# A minibinder interface on a *Mycoplasmopsis pullorum* RNase H family protein

A tryptophan, the only one in the site, marks the surface studied here on the RNase H family protein of *Mycoplasmopsis pullorum*. It belongs to a helical face of mixed nonpolar and charged residues, bordered by strands. All structures and outcomes below are computed rather than measured, and real binding may differ.

Target sequence: MNKDEINKNIESRIANLKDGEVIAFIDGSSKLIDKSRSIYAYGLILKTNKEQNTFSEVFDDSLTIYRNVAGEIRAAVQAIAWAIKNNKRKLILFFDYIGIQKWITKEWDAKNALTKSYVKEVTRILNLIDIEFIHVKSHSGIKYHNQADKLAKKALQKHILEHAR

Starting minibinder, 76 residues: RRARRDARELFDYIRSAIARGNSGALWFFAKEFDDEEEYADFMVRLFRKIGYELSDEDAEEVKAMLREIFRARKAQ

The two are predicted to dock like this:
């Protein structure tokens, strides 16, 4: 299936969303700001049958060692929190890093601080929401995934400019 | 039937989240609210819905900790 067909199918899926449903596109990014210090961020786009919302956030914590994967996990948790708060029964999650799905489905063991936290927090609330995982690869040409990537990168750039002084 | 979840586990979880700062779902839920009391009330209802047995006294202690998380989140 080529890029135009994939994006057309995604647009059709957005157009056919029911009231209890939300689609999320997530991506994480990281940037080295000096020899040994990195920051990371996420971009998140949420689509319902009524509206679109976007989120981005920058982090400078101990999880920066996991780089863009930490960002993508944070976006997944934010998308789930948004969906639950807004009374959505189903989240359709477009994601790049396969671990987003495999740790939650228990196909992978969560072994580090980042992934253990992710699994612990999401599994507390899995009974409240149905998550459909749709794996997309980087550079697949998916419009909204590219937009989520840009949101993360812009957040990093803005943060660096604000804290350079 | 699922065993009911202990309020003590919830206290420990929330205290740990406070100590770590901006980690966890508690932090991300707070972003979705403008009002501190709405956040605290919502989270107590959520915890009861997922199986925590919270007396009214437990709920007030939990809300006090949740208000601390909300304030930290909004100060960032």
């Amino acid at each position: 299936m080529n890029k135009d067909e994939i994006n057309k199918n995604i647009e059709s899926r957005i157009a056919n969303l029911k009231d209890g449903e939300v689609i999320a596109f997530i991506d994480g990014s990281s940037k080295l700001i000096d020899k040994s210090r990195s920051i990371y961020a996420y971009g998140l786009i949420l689509k319902t049958n009524k509206e679109q919302n976007t989120f981005s956030e920058v982090f400078d914590d101990s999880l920066t060692i996991y780089r863009n994967v930490a960002g993508e996990i944070r976006a997944a948790v934010q998308a789930i929190a948004w969906a639950i708060k807004n009374n959505k029964r189903k989240l359709i999650l477009f994601f790049d890093y396969i671990g987003i799905q495999k740790w939650i489905t228990k196909e992978w063991d969560a072994k580090n601080a980042l992934t253990k936290s992710y699994v612990k927090e999401v599994t507390r609330i899995l009974n409240l929401i149905d998550i459909e995982f749709i794996h997309v690869k980087s550079h697949s040409g998916i419009k909204y995934h590219n937009q989520a990537d840009k949101l993360a990168k812009k957040a990093l750039q803005k943060h660096i400019l604000e804290h350079a002084r | 039937r699922r065993a009911r979840r202990d309020a003590r586990e919830l206290f420990d979880y929330i205290r740990s989240a406070i100590a770590r700062g901006n980690s966890g779902a508690l932090w991300f839920f707070a972003k979705e609210f403008d009002d501190e009391e709405e956040y605290a009330d919502f989270m107590v209802r959520l915890f009861r819905k997922i199986g925590y047995e919270l007396s009214d006294e437990d709920a007030e202690e939990v809300k006090a900790m949740l208000r601390e998380i909300f304030r930290a989140r909004k100060a960032q």

Binder helix 2 lies across target V77, Q78 and A81, and its E32 rests on the tryptophan, W82. Helices 1 and 3 approach target R124, while helix 4 reaches target E57. Each variant is built on the best design so far, called the reference, and compared with it.

## Helix 3 and the middle of helix 2

K49L replaces a helix 3 lysine that leans on target L128. Next to the reference, this variant is predicted to bind far worse, and no reliable complex emerges. Leucine would seem a natural partner for L128, so the original contact does not explain the loss.

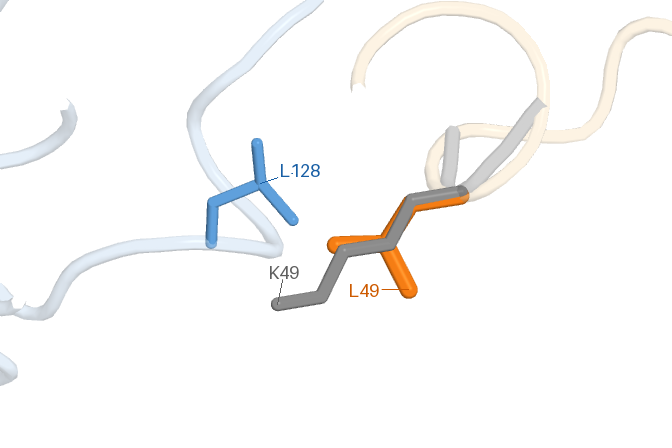
K49L overlaid on the reference pose near target L128, with the old side chain gray, the new one orange and target residues blue. Only one of the repeated predictions is pictured each time, with dashes for its possible hydrogen bonds; the text follows the consensus of the predictions, so the two can differ.

F28H changes a helix 2 ring that lies against target F59, R74, V77 and Q78, at a position whose backbone hydrogen-bonds to Q78. With F28H, the binder is expected to bind more tightly, and it becomes the reference. Histidine gives up F59 but keeps the other contacts and adds side-chain hydrogen bonds to R74 and Q78. Elsewhere, binder W27 gains a hydrogen bond to target E57, while binder Y13 leaves target R124. A smaller, polar ring may suit these partly polar surroundings better than phenylalanine.

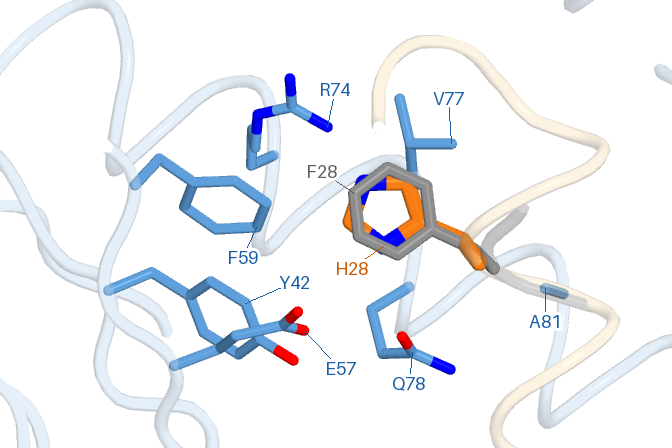
F28H among target F59, R74, V77 and Q78.

## Around target K85 and along binder helix 1

F33E alters the loop after helix 2, where phenylalanine rests against target K85. Carrying F33E, the binder is severely impaired in predicted binding and cannot be placed with confidence. Although glutamate could in principle pair with lysine, the useful interaction may be that of a ring with the lysine's hydrocarbon stem.

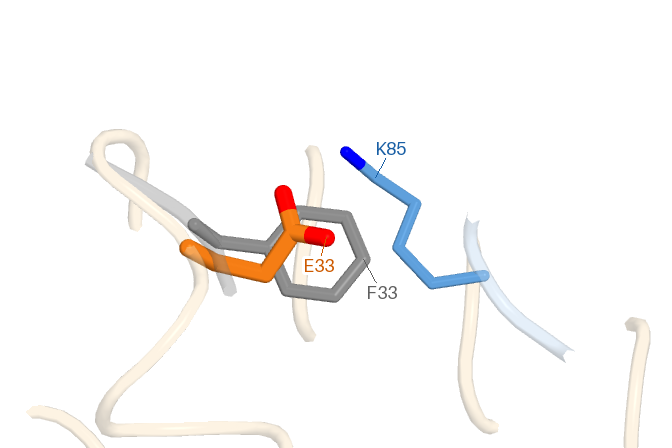
F33E overlaid on the reference pose beside target K85.

F29I replaces the helix 2 phenylalanine that covers target A81 and I84. The mutation is computed to be highly unfavorable for binding and leaves no dependable pose. Isoleucine is also nonpolar, but its shorter, branched side chain may fail to span this patch.

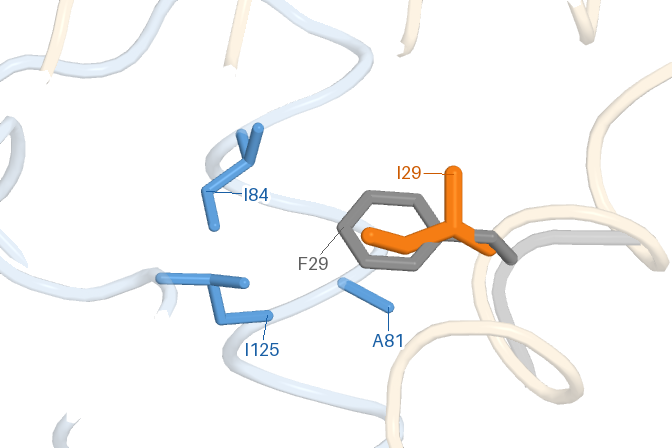
F29I with target A81, I84 and I125.

E9I removes a helix 1 glutamate that only grazes target K120 in the reference, although it forms a salt bridge with target R124 in the starting design. Next to the reference, the variant is predicted to bind much worse. Its placement is uncertain, but losing a negative charge near these basic residues is a plausible cause.

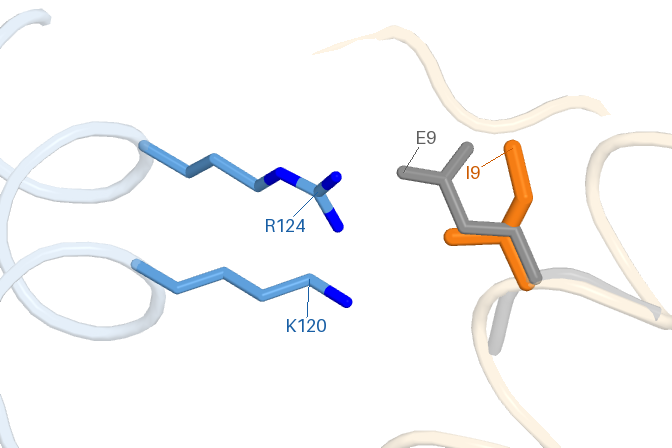
E9I overlaid on the reference pose near target K120 and R124.

F29Y adds a hydroxyl to the binder ring that meets target A81 and I84. With F29Y, the binder is expected to bind far less tightly, and no convincing complex forms. The hydroxyl may crowd the patch or be buried without a partner. Taken with F29I, this suggests a need for both the shape and the nonpolar character of phenylalanine.

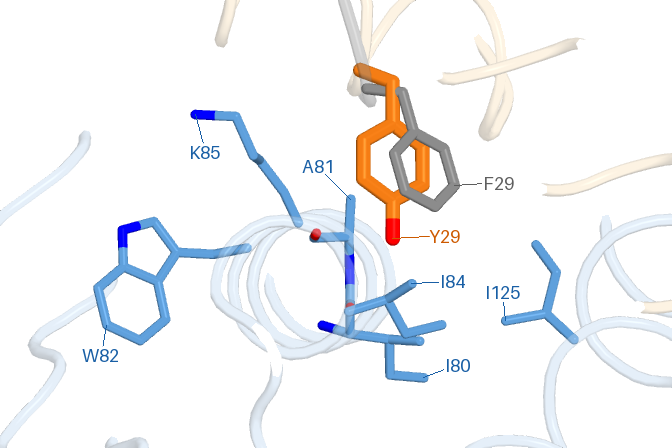
F29Y overlaid on the reference pose among target I80, A81, I84 and I125.

Y13K puts lysine in place of a helix 1 tyrosine that just brushes target E121. Carrying Y13K, the binder is strongly impaired in modelled binding and has no well-defined position. So light a contact hardly explains this, though repulsion from nearby target K120 and R124 could contribute.

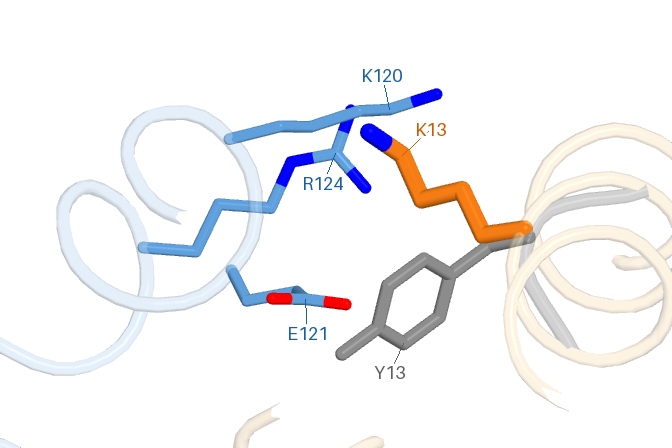
Y13K overlaid on the reference pose near target K120, E121 and R124.

Y13Q exchanges the same tyrosine, at the fringe of target E121, for an uncharged amide. The mutation is predicted to be very unfavorable, again without a reliable pose. Charge alone therefore cannot account for both results at this position. The ring may instead support the binder's own fold.

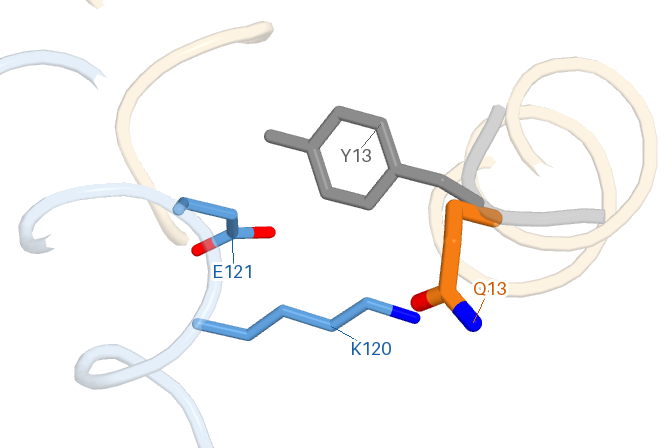
Y13Q overlaid on the reference pose near target K120 and E121.

F33A trims the loop residue lying on target K85 to a methyl group. Next to the reference, which still carries only F28H, the variant is computed to bind far worse and cannot be positioned reliably. Since alanine and glutamate fare alike, loss of the ring is the likeliest shared cause.

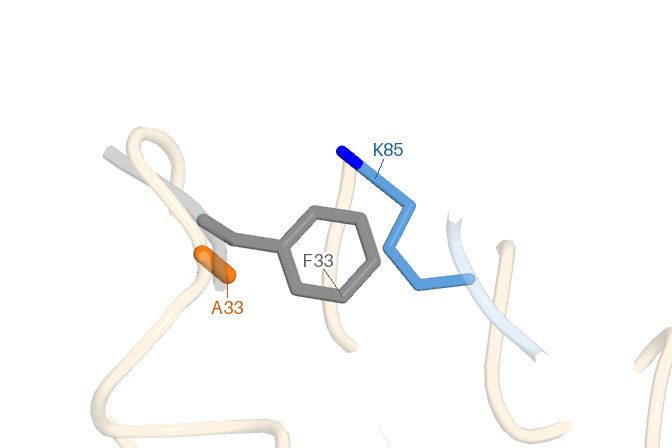
F33A overlaid on the reference pose beside target K85.

## Helix 2 around target V77

A25L enlarges a helix 2 alanine that scarcely reaches target V77. With A25L, the binder is expected to bind more tightly, and A25L/F28H becomes the reference. The leucine settles against target E121 and I125, its backbone hydrogen-bonds to E121, and binder Y13 regains contact with target R124. The added nonpolar burial probably outweighs a new close approach between the like charges of binder R5 and target R124.

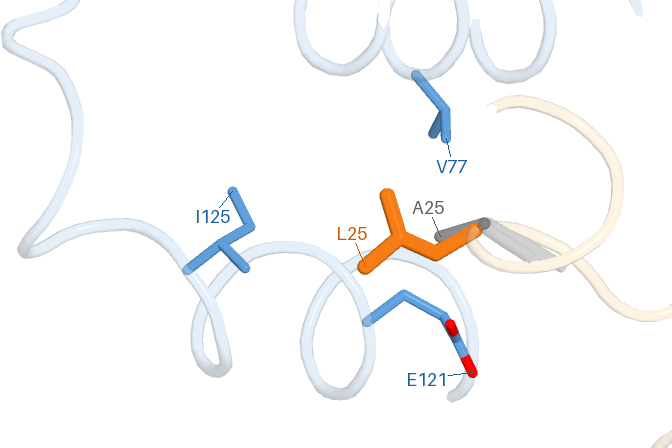
A25L with target V77, E121 and I125.

H28Q replaces the histidine that lies against target R74, V77 and Q78 and hydrogen-bonds to R74 and Q78. Carrying H28Q, the binder is greatly impaired in predicted binding. Glutamine keeps the interactions with V77 and Q78, but bonds to the backbone of R74 and no longer packs against that residue. Binder K31 also loses contact with target F55 and Q78. A flexible amide may fit here less well than a flat ring.

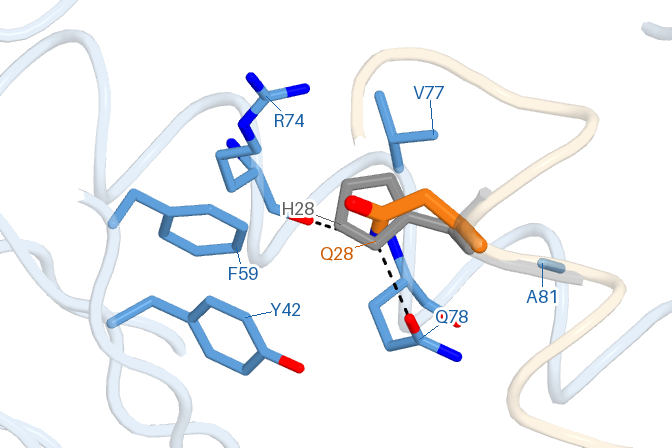
H28Q among target F59, R74, V77 and Q78.

H28G removes altogether the side chain that meets target R74, V77 and Q78. The mutation is computed to be roughly neutral for binding and is not retained. At this position only the backbone hydrogen bond to Q78 survives. Binder L25 gains contact with target A81, while binder K31 and I50 lose target F55 and I125, respectively. The histidine's side-chain bonds thus appear dispensable. An ill-fitting side chain may cost more than an absent one, but the contacts do not settle why glycine outperforms glutamine.

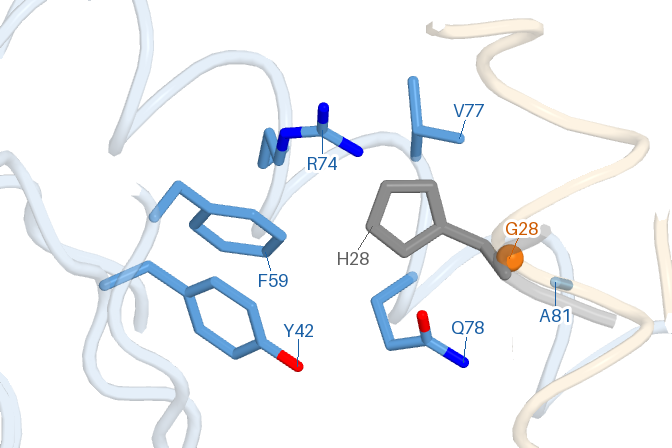
H28G among target R74, V77, Q78 and A81.

G24L adds a side chain near the start of helix 2, where glycine makes only glancing contact with target R74 and E121. Next to the reference, the variant is predicted to bind better, and it takes over that role. Leucine nestles among target R74, V77, S117, Y118 and E121, with a backbone hydrogen bond to E121. The preceding loop also engages: binder N22 hydrogen-bonds to target S62 and touches target L63, and the backbone of binder S23 bonds to target R74. Leucine probably fills a vacant hollow, and it may also steady the helix better than glycine.

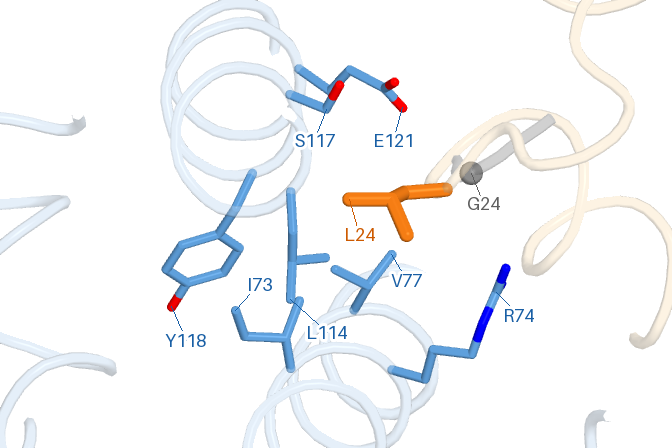
G24L among target R74, V77, S117, Y118 and E121.

## The target strands and the binder's periphery

K31G removes a helix 2 lysine that lies along target F55, E57 and Q78 and forms a salt bridge with E57. With K31G, the binder is expected to bind about as tightly, so the reference stands. Glycine makes no lasting target contact. Binder W27 now hydrogen-bonds to target E57 and meets target F59, while binder H28 reaches target Y42 but loses its backbone bond to Q78. The new contacts may offset those lost.

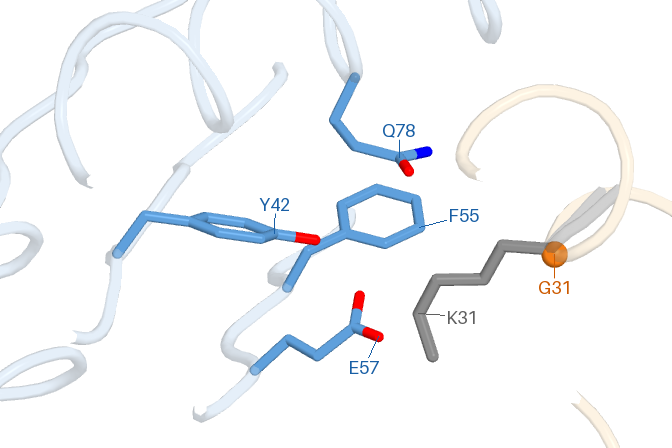
K31G with target Y42, F55, E57 and Q78.

L54M alters a residue in the loop after helix 3 that has no persistent contact with the target. Carrying L54M, the binder is essentially unchanged in predicted binding, and the mutation is not kept. Methionine also stays clear of the target, which probably explains the tolerance, although binder N22 and L24 lose packing against target L63 and E121, respectively, and binder R5 moves away from target R124.

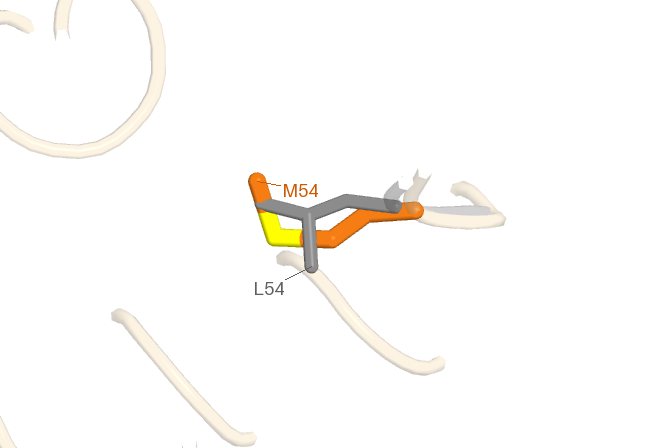
L54M, with no target residue close enough to be drawn.

## The assembled interface

The best design overall is G24L/A25L/F28H. It is predicted to bind far better than the starting design, through a confidently modelled interface.

Final sequence: RRARRDARELFDYIRSAIARGNSLLLWHFAKEFDDEEEYADFMVRLFRKIGYELSDEDAEEVKAMLREIFRARKAQ

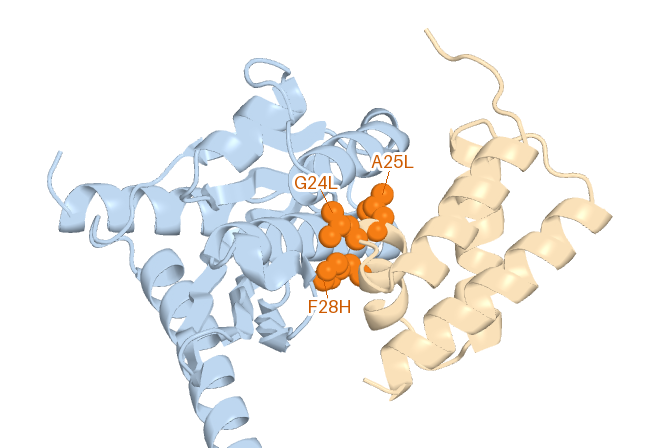
The final complex, with the target pale blue, the binder pale orange and the G24L/A25L/F28H side chains as orange spheres.

The predictions favor a binder whose helix 2 fills the surface around target V77, Y118, E121 and I125, with leucine in place of very small residues at binder positions 24 and 25. At position 28, facing target R74 and Q78, they prefer histidine to phenylalanine, tolerate glycine and strongly disfavor glutamine. They favor phenylalanine at position 29, over target A81 and I84, where even isoleucine and tyrosine are best avoided. The same ring is preferred to alanine or glutamate at position 33, against target K85.

On the flanks, the predictions favor keeping the binder's acidic E9 and aromatic Y13 near target R124, and lysine rather than leucine at position 49. Binder positions 31 and 54 each accept the one substitution tried. Added nonpolar bulk thus improves predicted binding where small residues leave room on helix 2, whereas exchanging the charged E9 or K49 for a nonpolar side chain is strongly disfavored.